Researcher: The target is the heme-degrading monooxygenase HmoA from Actinomycetota: MVLEVAEIKITPGQEQAFKEAYLTARELVKVSPGLRTMRMTQGVENPSRFVLLIEWDSVEAHEQGFRDTDRFPKWREAIGPFFAEPPFVEHVEDVD

The starting minibinder is: GSADLLRLLGAEVPPEVIEDILRRARALSAEPFGLDPEYAEVTVRGRTYALYLKKTSPDTVVAWVGLYNLYSYPHAVALDPEGRVLRYERRRR

Computed backbone of the complex, before any changes:
């Protein structure tokens, strides 16, 4: 199991529009094989900063089950217009 | 220009991708400010590079570039309408 951590910086003033677009588009991701959990979070100190947290069976599951599918470009098209810059994405594992 | 981008990016980004960045940035510079950002993928010799381009002011396009499977865009370059480099930043890898 790995946790995808995606830092998403949104153009200031577009946060509500982004949230609405996310709530519509998130099914494109949630149906992915190998996805365990998905949470979108918004910064308290900086409301234009969002962190998307997704548990995957593996990095390969994230790649093959989502990024390499026709759902990824649809997801990018739906939420990408709100990005101030491209997301920073990494995967982490539990220490124990 | 092409020479500046080769100097800044050429150790990690092939010339074919650099030319594609310049072509896309020039096209985007000709568009009105406020359009949605452009995503593109360019495959060269079996490696896929991900591009994100955004017109950040009437006179500036920023291009972010990295390998598709690295999930990050370590290179950010700001370009004027003629393709001259205004600034360059290497982000966390």

Modeller: All structures and outcomes here come from computational prediction, and none is measured in a lab.

Researcher: The binder's Arg91, in a loop, forms a salt bridge with target Glu85. What does p.Arg91Lys do?

Modeller: It is predicted to be tolerated. Lysine keeps the positive charge and the bridge, which probably explains the tie. The start remains the running best.

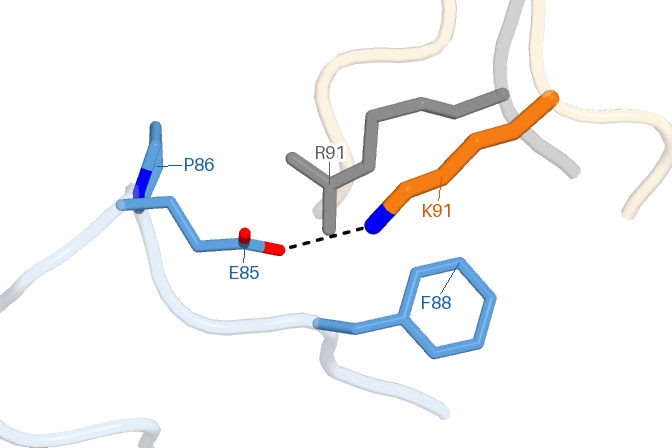
Binder change p.Arg91Lys, with the old side chain gray, the new one orange, and target Glu85, Pro86 and Phe88 blue. Dashes in these pictures mark polar contacts in a single prediction; some don't hold up in repeat predictions, and the text doesn't count them.

Researcher: On the binder's third strand, Trp64 rests against target Glu85 and Pro86. What about p.Trp64Tyr?

Modeller: Predicted affinity holds level, so Trp64 stays. Tyrosine lies against the same two residues, suggesting that either aromatic ring can cover this surface.

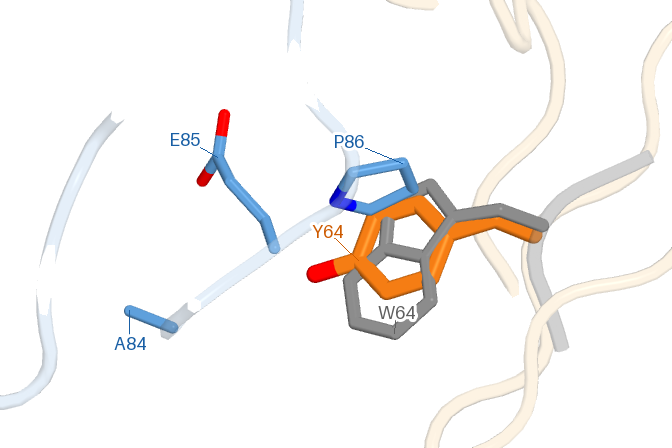
Binder change p.Trp64Tyr beside target Ala84, Glu85 and Pro86.

Researcher: And p.Arg92Gln, where the binder's loop arginine only grazes target Phe88?

Modeller: Modelled binding is essentially unchanged, and the candidate is set aside. Glutamine makes no lasting contact, and binder Tyr71 loses its backbone hydrogen bond with target Val89, at no apparent cost.

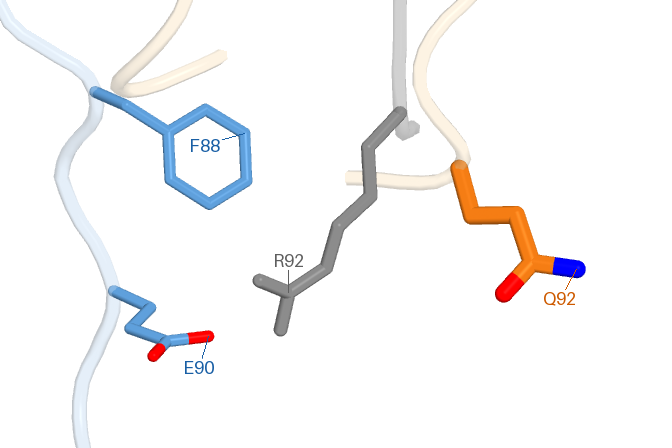
Binder change p.Arg92Gln with target Phe88 and Glu90.

Researcher: Tyr39, on the binder's first strand, leans on target Arg76. How does p.Tyr39Phe fare?

Modeller: Predicted affinity rises, making this the running best. Phenylalanine keeps the contact with target Arg76 and adds Gly80 and Phe83. Without the polar hydroxyl, the ring may settle more closely into this largely nonpolar patch.

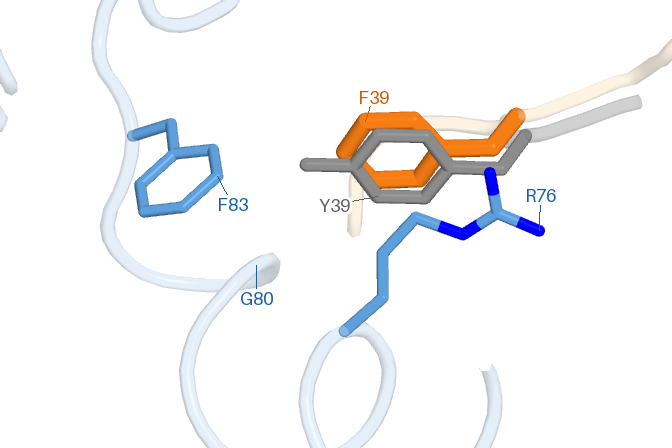
Binder change p.Tyr39Phe with target Arg76, Gly80 and Phe83.

Researcher: What happens with p.Trp64Val, replacing the binder's ring over target Glu85 and Pro86?

Modeller: It is predicted to be severely damaging, so Trp64 stays. This candidate cannot be placed reliably on the target, leaving no contacts to interpret. Valine is plausibly too small to replace a broad aromatic face.

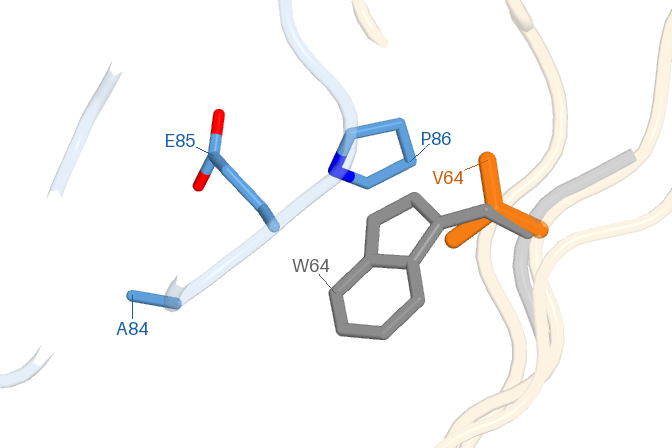
Binder change p.Trp64Val near target Ala84, Glu85 and Pro86.

Researcher: The binder's terminal Arg93 pairs with target Glu7 and lies against Phe88. What if p.Arg93Asp reverses its charge?

Modeller: The reversal is predicted to be tolerated, but is not carried forward. Aspartate loses the salt bridge and only brushes target Phe88. Binder Arg92 now rests on that ring, perhaps compensating.

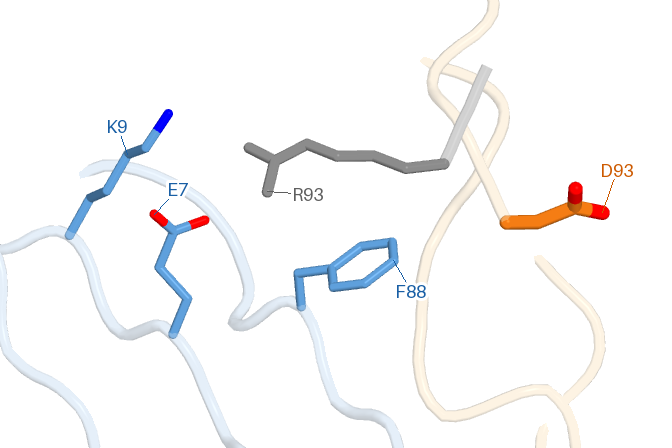
Binder change p.Arg93Asp with target Glu7, Lys9 and Phe88.

Researcher: Binder Phe39 covers target Arg76, Gly80 and Phe83. What does p.Phe39Val give?

Modeller: Predicted affinity falls, and Phe39 is retained. Valine keeps just a glancing contact with target Arg76, apparently lacking the reach to span the patch.

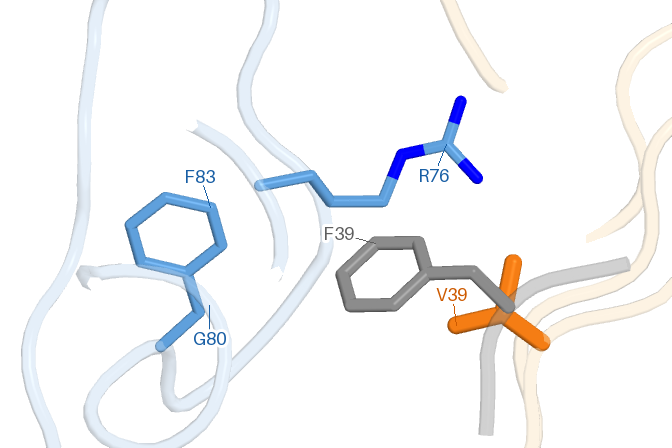
Binder change p.Phe39Val beside target Arg76, Gly80 and Phe83.

Researcher: How about p.Arg91Leu, at the binder loop position that bridges to target Glu85?

Modeller: It makes little difference to predicted binding, and the running best stands. Leucine has no consistent contact with the target, so the bridge seems dispensable. Charge pairs at a surface often contribute little because water competes for both partners.

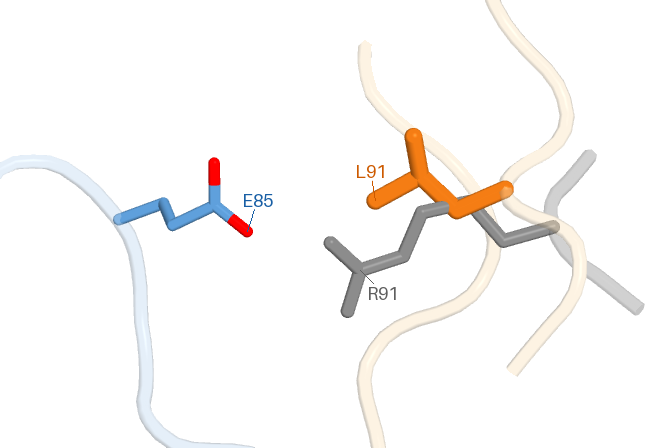
Binder change p.Arg91Leu with target Glu85.

Researcher: In the running best, Glu41 on the first strand scarcely reaches target Arg76. What follows from p.Glu41Asp?

Modeller: This is predicted to be tolerated, and Glu41 stays. The shorter aspartate forms a salt bridge with target Arg76, but an added charge pair need not bring a net gain.

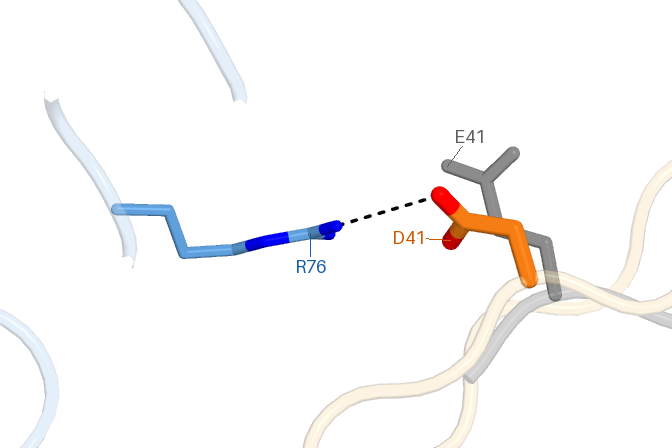
Binder change p.Glu41Asp with target Arg76.

Researcher: Tyr52, on the binder's second strand, hydrogen-bonds to the backbone of target Phe83 and contacts Glu85 and Pro86. What about p.Tyr52Phe?

Modeller: It is predicted to improve binding and joins Phe39 in the running best. The ring now lies along the target loop from Phe83 through Pro86. Binder Lys54 gains contact with target Ala84 while losing its own hydrogen bond to the Phe83 backbone. Broader packing, with no hydroxyl to strip of water, may outweigh the lost bonds.

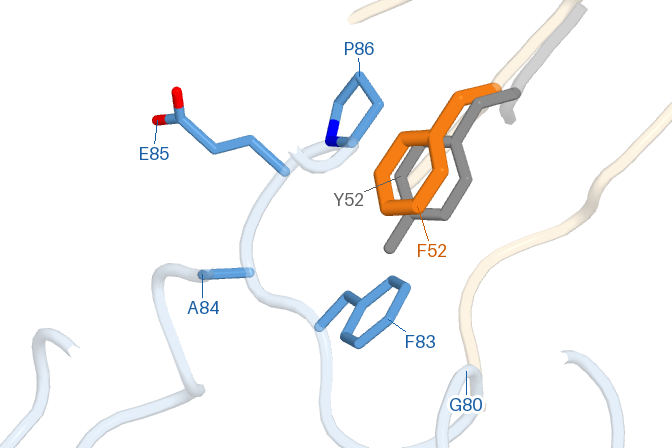
Binder change p.Tyr52Phe with target Gly80, Phe83, Ala84, Glu85 and Pro86.

Researcher: And p.Phe39Ile, where the binder's ring meets target Arg76, Gly80 and Phe83?

Modeller: That change is predicted to impair binding and is dropped. Isoleucine reaches target Arg76 and Gly80 but misses Phe83. Being hydrophobic seems insufficient without the ring's length and flat shape.

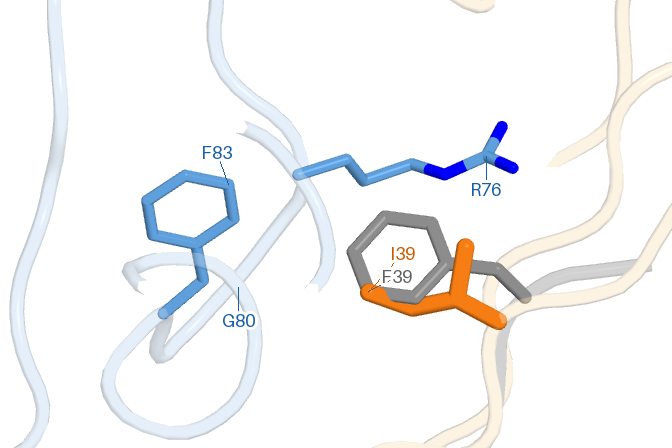
Binder change p.Phe39Ile near target Arg76, Gly80 and Phe83.

Researcher: Binder Asn69 sits in a loop with no stable target contact. What does p.Asn69Glu do?

Modeller: It is predicted to be advantageous, and this candidate becomes the running best. Glutamate only skims target Arg67, but binder Tyr68 now presses against that arginine, and binder Lys54 regains its hydrogen bond to the target's Phe83 backbone. Charge attraction may help seat the loop, though so light a contact leaves the cause uncertain.

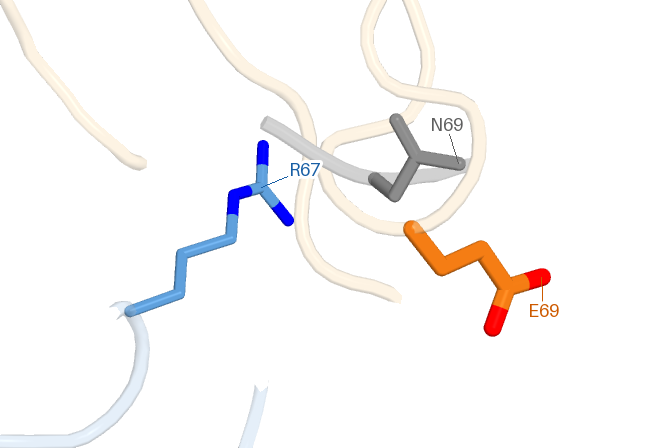
Binder change p.Asn69Glu with target Arg67.

Researcher: With p.Trp64Lys, a positive charge replaces the binder's ring against target Glu85 and Pro86. How does that compare?

Modeller: Predicted affinity falls sharply, so the change is discarded. Lysine forms a salt bridge with target Glu85 and still touches Pro86, yet binder Phe39 loses target Gly80 and binder Phe52 loses target Phe83. A ring here may support the neighbouring packing in a way a flexible chain cannot.

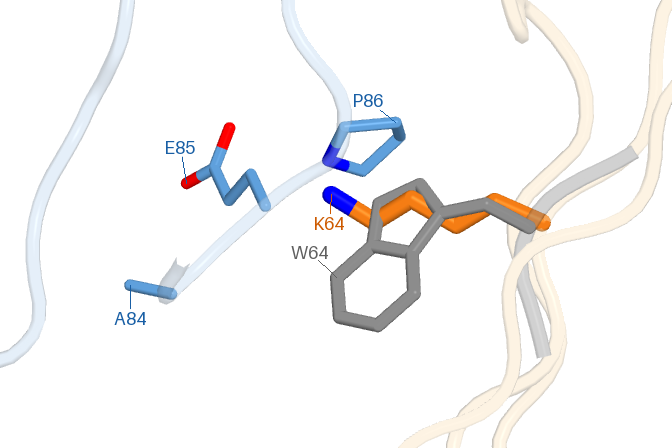
Binder change p.Trp64Lys with target Ala84, Glu85 and Pro86.

Researcher: Binder Trp64 still covers target Glu85 and Pro86. What does p.Trp64Tyr do in the present running best?

Modeller: Once again it is predicted to be tolerated, and is not adopted. Tyrosine keeps both contacts, while binder Arg93 gains a salt bridge with target Glu7. This fits a need for an aromatic face more than for tryptophan itself.

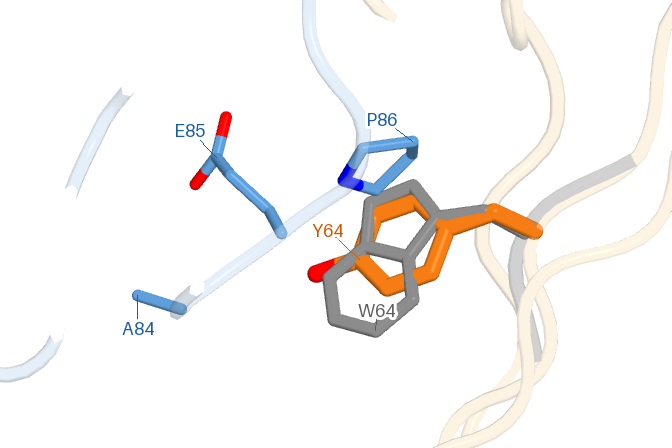
Binder change p.Trp64Tyr near target Ala84, Glu85 and Pro86.

Researcher: What about p.Phe39Asp, putting an acid where the binder contacts target Arg76, Gly80 and Phe83?

Modeller: It is predicted to be damaging, so Phe39 stays. Aspartate bridges to target Arg76, but the ring's packing disappears, binder Glu41 loses the bridge it has to that arginine in the running best, and binder Lys54 leaves target Ala84. Binder Pro37 gains contact with target Gly80, and binder Tyr68 hydrogen-bonds to target Asp68, apparently too little to replace the ring.

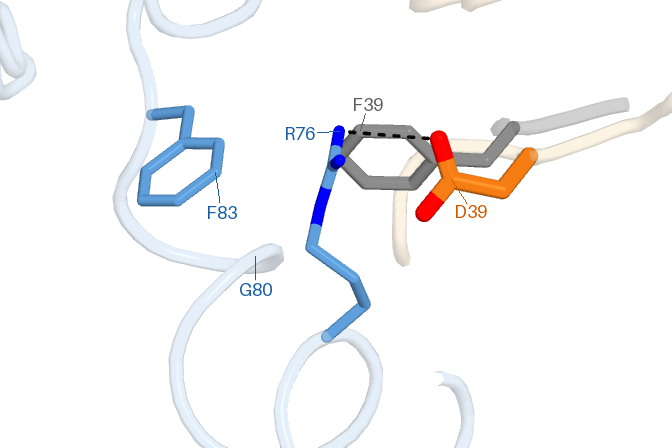
Binder change p.Phe39Asp with target Arg76, Gly80 and Phe83.

Researcher: Asp36, in a binder loop, sits against target Pro81. How does p.Asp36Tyr turn out?

Modeller: Predicted affinity stays about the same, and Asp36 is kept. Tyrosine touches the same proline, while binder Lys54 loses its hydrogen bond to the target's Phe83 backbone. The larger side chain seems to find nothing extra to hold.

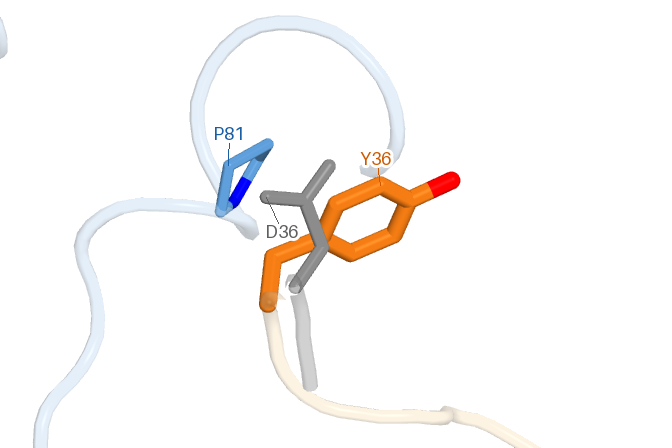
Binder change p.Asp36Tyr with target Pro81.

Researcher: Which candidate is best overall?

Modeller: The one carrying p.Tyr39Phe/p.Tyr52Phe/p.Asn69Glu, which is predicted to bind far better than the start and has a confidently modelled interface. Its sequence is: GSADLLRLLGAEVPPEVIEDILRRARALSAEPFGLDPEFAEVTVRGRTYALFLKKTSPDTVVAWVGLYELYSYPHAVALDPEGRVLRYERRRR

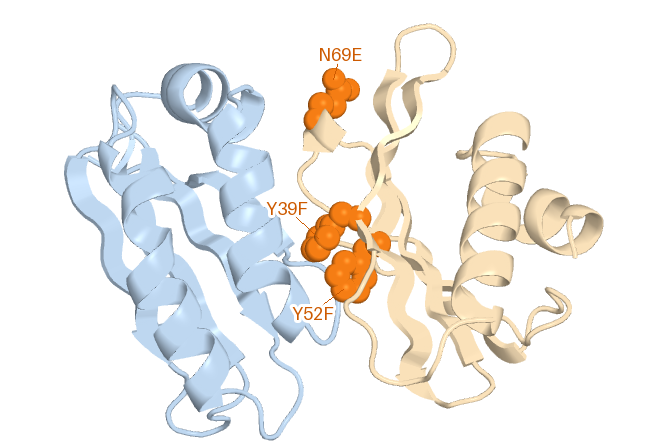
The whole final complex, with the target pale blue, the binder pale orange, and side chains that differ from the start as orange spheres.

Researcher: What does this target want from a binder?

Modeller: The predictions favor aromatic rings on the binder's strands, covering target Arg76, Gly80 and the loop from Phe83 to Pro86. That means phenylalanine over tyrosine at binder positions 39 and 52, and tryptophan or tyrosine at 64. They also favor glutamate at binder position 69, near target Arg67. Binder Tyr68 and Tyr71 contact that region too, with Tyr71 bonding backbone to backbone with target Val89, though no candidate tests either.

Binder positions 36, 41 and 91 to 93 accept the changes tried. The predictions disfavor valine, isoleucine or aspartate at 39, and especially valine or lysine at 64. At both positions, trading a ring for a salt bridge is expected to weaken binding.